The target is a bacterial quercetin dioxygenase-like cupin family protein.

Target sequence: MPDLATALARTHTHETEKTDWGRLVWMVSGKLGNSTTMTLGRCYIEPGMENPRHYHPNCDEILHVLQGTIDHSFDDETVRMNAGDTISIPQGVFHNARNVGTDVAIFVISFSTPDRQVIGEN

Starting binder sequence: GESPSDIGLSPEEKKEKMKRLITMGYTANVKYQPQRYPRRLARNAANADELGAEGVAAKNAEALQKFKDALPKAVKNFVINLAKVEAQ

All the structures here are modeled, and the effects on binding are estimates that no experiment has tested.

## Mutant 1

We begin with L21I, R36K, R40K and N77Q. On the binder's first helix, Leu21 rests against target Pro57 and Gln117, while Arg36 and Arg40 form salt bridges with the target's acidic stretch, Asp75 to Glu77. On its second helix, Asn77 meets target Phe94.

Together, the edits are predicted to weaken binding greatly. Each looks conservative, yet no reliable bound structure emerges, so we cannot identify the cause.

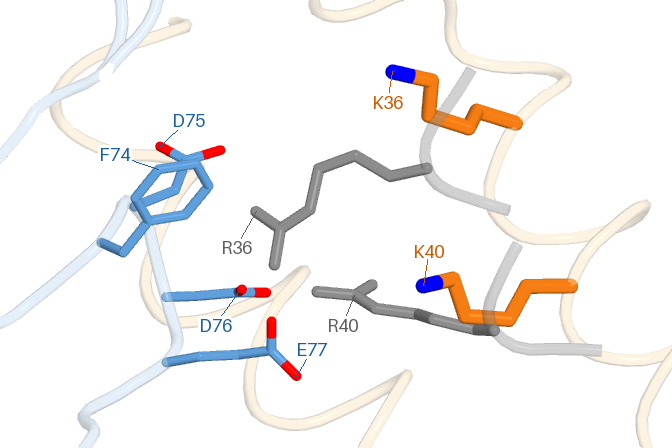
R36K and R40K overlaid on the parent pose, with old side chains gray, new ones orange, and target Phe74 and Asp75 to Glu77 blue. The close-ups each come from a single predicted structure, whose polar contacts are dashed; the text follows the consensus of the predictions, so the two can differ.

## Mutant 2

Next come Y32V, K66Y and N81Q. Binder Tyr32 lies against target Phe74 and Val93, Lys66 grazes target Asp76 and Glu77, and Asn81 touches target Ile119 and hydrogen-bonds to Asn122.

This set is predicted to strengthen binding greatly, and the mutant becomes the parent sequence. Val32 keeps the contact with target Val93, Tyr66 sits against target Asp75 and Asp76 and hydrogen-bonds to the former, and Gln81 bonds to the backbone of target Gly120. Binder Gly25 also gains a backbone hydrogen bond to target Tyr55. These gains may outweigh losses such as the contacts with target Asn122, though no edit can be credited alone.

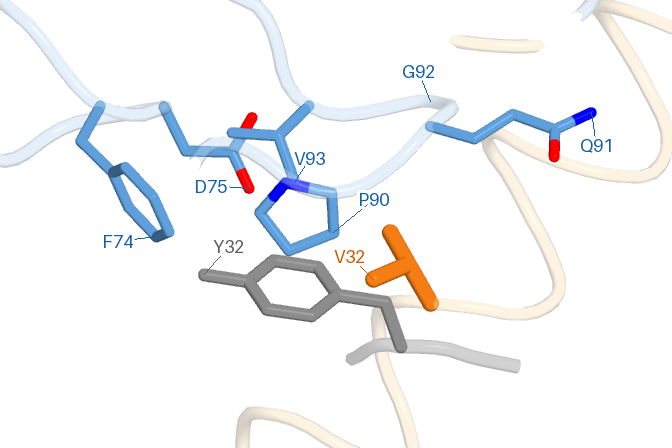
Y32V beside target Phe74, Asp75 and Val93.

## Mutant 3

Now consider L21D, V32T, R36N and N77W. Binder Leu21 covers target Pro57, Val32 touches target Val93, Arg36 pairs with target Asp75 and Glu77, and Asn77 hydrogen-bonds to the target backbone at Gly120 and Glu121.

Predicted binding weakens sharply, with no dependable placement on the target. Polar groups at hydrophobic contacts, a lost positive charge and a bulky indole could all contribute.

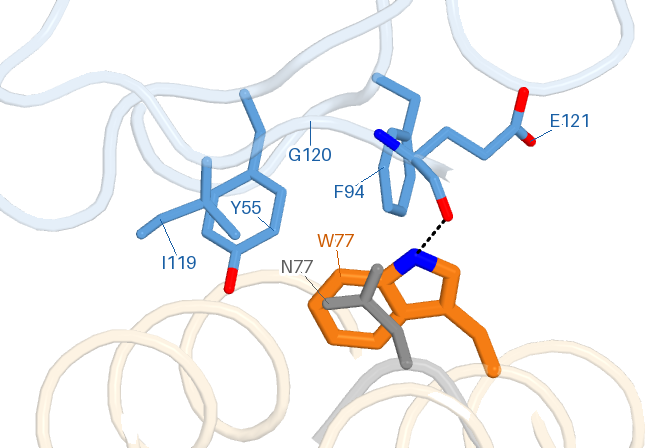
N77W near target Tyr55, Phe94, Gly120 and Glu121.

## Mutant 4

Here the edits are L21I, Y26E, R40A and Y66F. Binder Leu21 contacts target Pro57 and Gln117, Tyr26 brushes target Tyr55, and Arg40 and Tyr66 engage the acidic stretch.

Much weaker binding is predicted. The new contacts are uncertain, but alanine cannot form a salt bridge and phenylalanine lacks tyrosine's hydroxyl, so the hold on the acidic stretch may suffer.

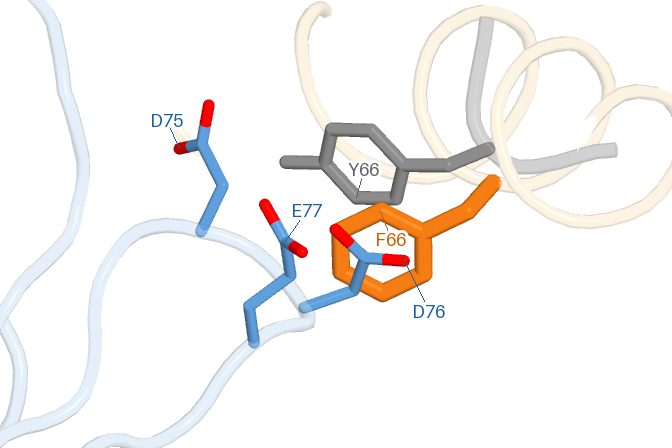
Y66F placed on the parent pose beside target Asp75, Asp76 and Glu77.

## Mutant 5

We turn to S3T, I22V, R40Y and K73L. Ser3, in a binder loop, hydrogen-bonds to target Asp115, and Ile22 skims target Ile119. Arg40 pairs with target Asp76 and Glu77. Lys73 pairs with target Glu121 and touches Phe94, close to the target's like-charged Arg53.

The combination is predicted to weaken binding severely, leaving no trustworthy complex. Removing both positive side chains may cost more in salt bridges than it saves in repulsion.

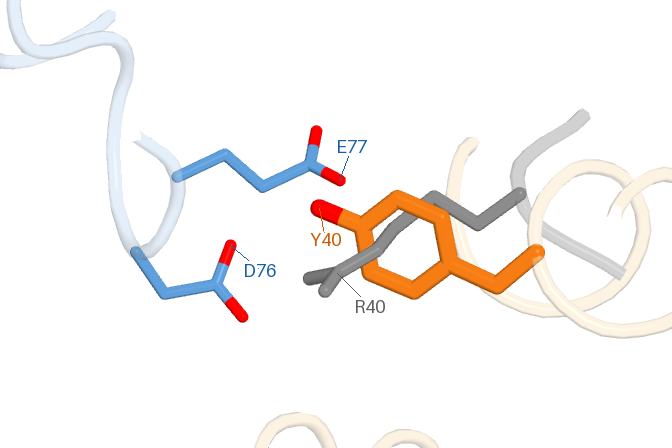
R40Y with target Asp76 and Glu77.

## Mutant 6

This mutant carries L21Q, A28M, R40Y and Y66K. Binder Leu21 sits on target Pro57, Ala28 on target Gln91, and Arg40 and Tyr66 along the acidic stretch.

Binding is predicted to weaken greatly, and the bound arrangement is unresolved. Methionine might crowd a spot that fits alanine, while glutamine is probably a poorer partner for a proline ring than leucine.

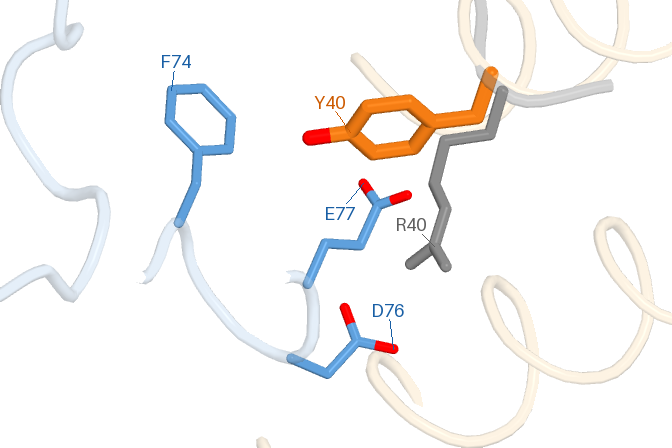
R40Y superimposed on the parent pose near target Phe74, Asp76 and Glu77.

## Mutant 7

Take L21V, M24L, R40H and Q81M. Binder Leu21 and Met24 share target Pro57, with Met24 also reaching target Asn58. Arg40 pairs with the acidic stretch, and Gln81 bonds to target Gly120.

The prediction is a large weakening of binding. Without a credible complex, we can only suspect a poorer fit around the proline, lost polar interactions, or both.

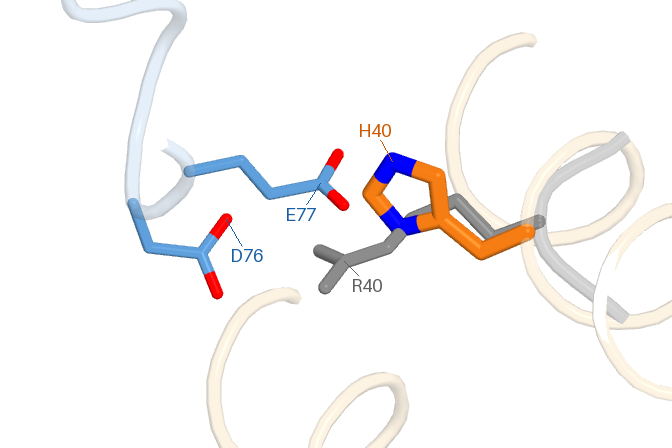
R40H set on the parent pose by target Asp76 and Glu77.

## Mutant 8

Y66K, P72V, K73R and I80T all fall on the binder's second helix. Tyr66 bonds to target Asp75, Pro72 has no lasting target contact, Lys73 meets target Phe94 and Glu121, and Ile80 grazes target Asn122.

These edits are predicted to weaken binding substantially. The binder finds no reliable position, and the contacts do not tell us why.

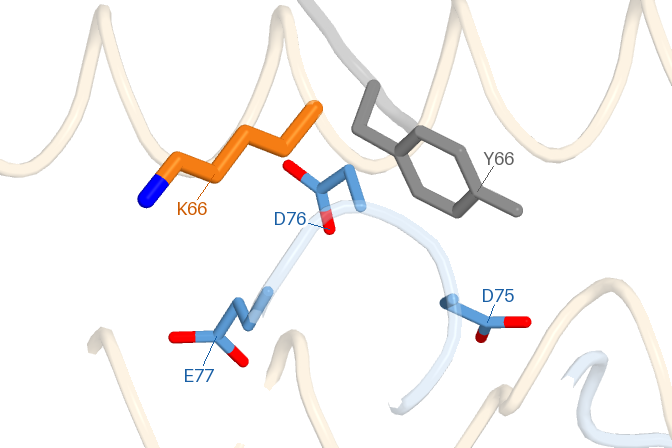
Y66K overlaid on the parent pose near target Asp75 to Glu77.

## Mutant 9

Now we have V32F, P72V and N77H. Binder Val32 touches target Val93, Pro72 has no steady partner, and Asn77 bonds to the backbone of target Gly120 and Glu121.

Predicted binding is far weaker, with no convincing complex. The new rings or the loss of proline might alter how the helices sit, but that is conjecture.

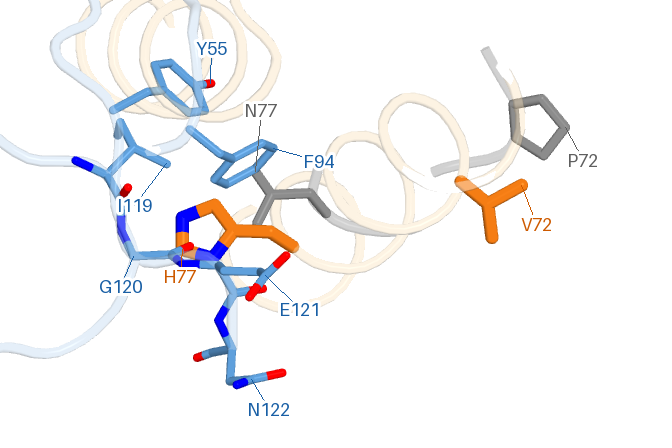
N77H and P72V on the parent pose, with target Tyr55, Phe94 and Ile119 to Asn122.

## Mutant 10

V32F and N77H return, now with P34K and Y66K. Binder Val32 and Asn77 start from the same contacts, Pro34 has no consistent target contact, and Tyr66 bonds to target Asp75.

The edits are predicted to strengthen binding, and all four enter the parent sequence. Phe32 spans target Phe74, Asp75 and Val93. His77 keeps the backbone hydrogen bonds while nestling against target Tyr55, Phe94 and Glu121. Lys66 only brushes target Asp76, Lys34 has no steady partner, and binder Arg36 regains a salt bridge to target Asp76.

Fuller packing by the rings is a plausible reason. But both were also in mutant 9, so any benefit seems to depend on the accompanying edits.

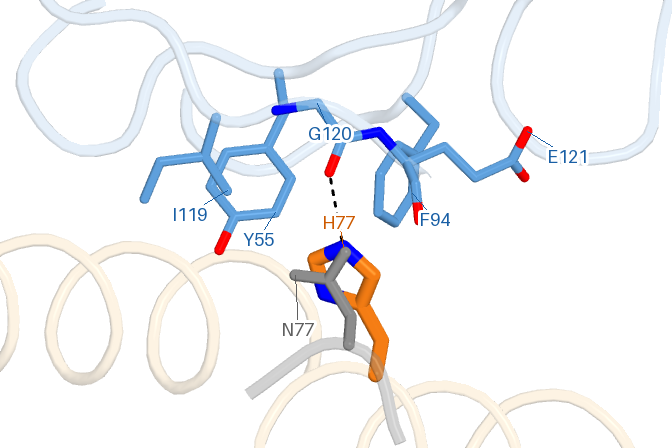
N77H among target Tyr55, Phe94, Gly120 and Glu121.

## Mutant 11

Next are S10T, P72V and K73R. In the current parent sequence, Ser10, Pro72 and Lys73 all lack steady contact with the target.

Predicted binding is essentially unchanged, so the parent sequence stays. Thr10 and Val72 find no lasting partners and Arg73 merely skims target Asp75 and Asp76, probably too lightly to matter.

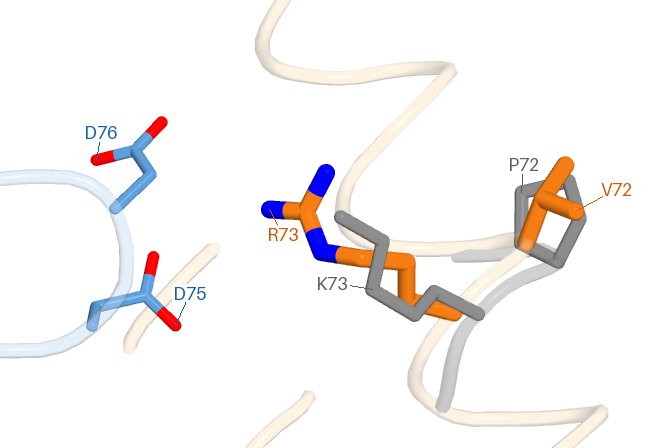
K73R and P72V with target Asp75 and Asp76.

## Mutant 12

Consider S3H, G25I, F32W and H77S. Binder Ser3 bonds to target Asp115, and Gly25 lightly touches target Tyr55, Pro57 and Gly92. Phe32 covers target Phe74 and Val93, and His77 meets target Tyr55 and Phe94.

A steep weakening of binding is predicted, with no settled complex. Isoleucine and tryptophan may overfill their spaces, while serine is probably too small to replace histidine's packing.

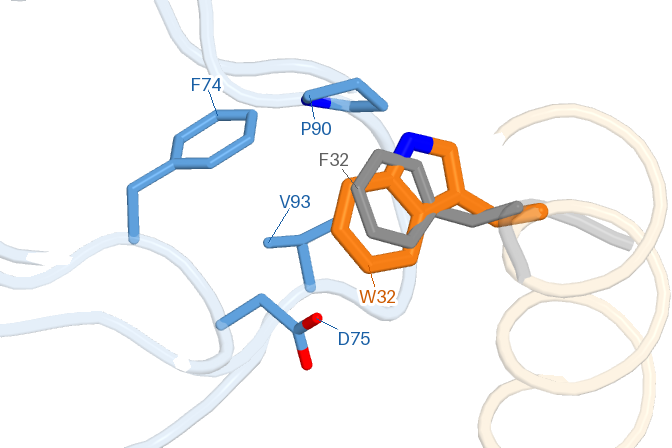
F32W superimposed on the parent pose beside target Phe74, Asp75, Pro90 and Val93.

## Mutant 13

Here we combine M24Q, R36K and R40K. Binder Met24 lies against target Pro57 and Asn58, and both arginines pair with the acidic stretch.

Binding is predicted to stay about the same, and the edits are not kept. Lys36 retains salt bridges to target Asp75 and Asp76, while Gln24 and Lys40 make only glancing contacts. Keeping the positive charge may be enough here. That shifts suspicion in mutant 1 toward L21I or N77Q, although its parent sequence differed.

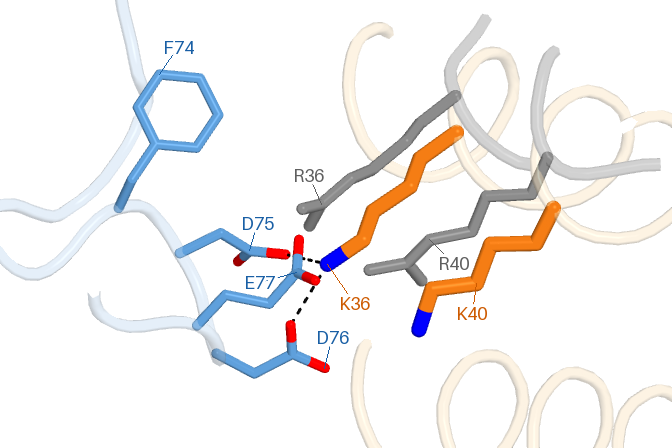
R36K and R40K beside target Phe74 and Asp75 to Glu77.

## Mutant 14

R36K and R40K now accompany L21D and H77Q. The binder's arginines face the acidic stretch, Leu21 rests on target Pro57 and Gln117, and His77 on target Tyr55, Phe94 and Glu121.

This mutant is predicted to bind far more weakly and has no reliable pose. Since the lysines were just tolerated, the likelier causes are a charge beside the proline or the loss of histidine's ring.

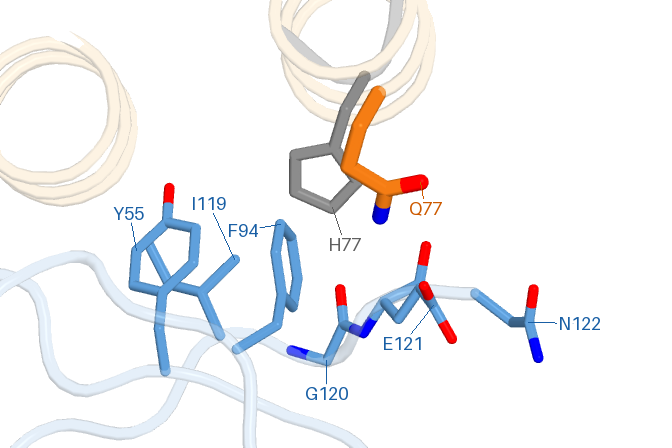
H77Q placed on the parent pose near target Tyr55, Phe94 and Glu121.

## Mutant 15

We move to I22K, A28G and R40K. Binder Ile22 grazes target Tyr55 and Ile119, Ala28 touches target Gln91, and Arg40 pairs with target Asp76 and Glu77.

The set is predicted to weaken binding greatly, and its contacts cannot be assigned. Glycine removes a packing methyl group and may loosen the helix, while Lys22 may bring charge into hydrophobic surroundings.

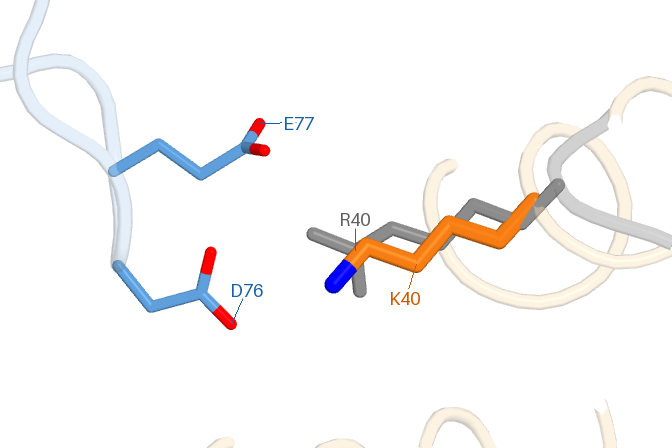
R40K overlaid on the parent pose by target Asp76 and Glu77.

## Mutant 16

Now take A70G, P72V, K73R and F78K. None of the old residues, all on the binder's second helix, touches the target consistently.

Binding is predicted to strengthen, and this becomes the parent sequence. Arg73 forms a salt bridge with target Asp75, the other new residues lack steady target contacts, and binder Gln81 stops packing against target Ile119. P72V and K73R brought no gain in mutant 11, so A70G or F78K may help position the arginine indirectly.

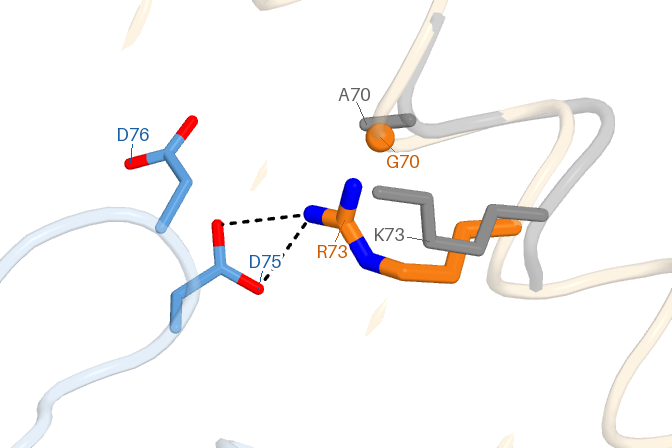
K73R and A70G with target Asp75 and Asp76.

## What the predictions favor

The best design combines mutants 2, 10 and 16 and is predicted to bind far more strongly than the start.

Final binder sequence: GESPSDIGLSPEEKKEKMKRLITMGYTANVKFQKQRYPRRLARNAANADELGAEGVAAKNAEALQKFKDGLVRAVKHKVIQLAKVEAQ

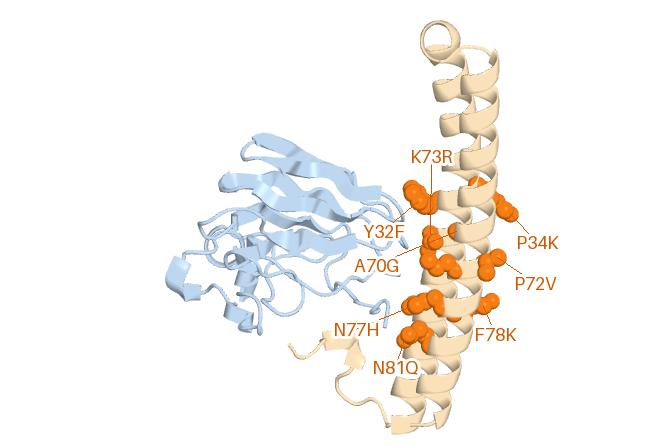
The final complex, with the target pale blue, the binder pale orange and side chains that differ from the start as orange spheres.

The predictions favor positive side chains facing target Asp75 to Glu77, supplied by binder Arg36, Arg40 and Arg73. Lysines at 36 and 40 are tolerated in one combination. They also favor fitted packing: binder Leu21 on target Pro57, small Ala28 on target Gln91, and Phe32 on target Phe74 and Val93. At binder position 77, histidine both packs against target Tyr55 and Phe94 and hydrogen-bonds to the target backbone. Binder Ser3, Ser5, Asn29, Gln33 and Lys84 add further hydrogen bonds.

The predictions argue against replacing binder Leu21 or Ala28, or removing the positive charge at 36 or 40, since every such mutant has much weaker computed binding. Those edits always come with others, however, so treat these preferences as inferences and judge each combination as a whole.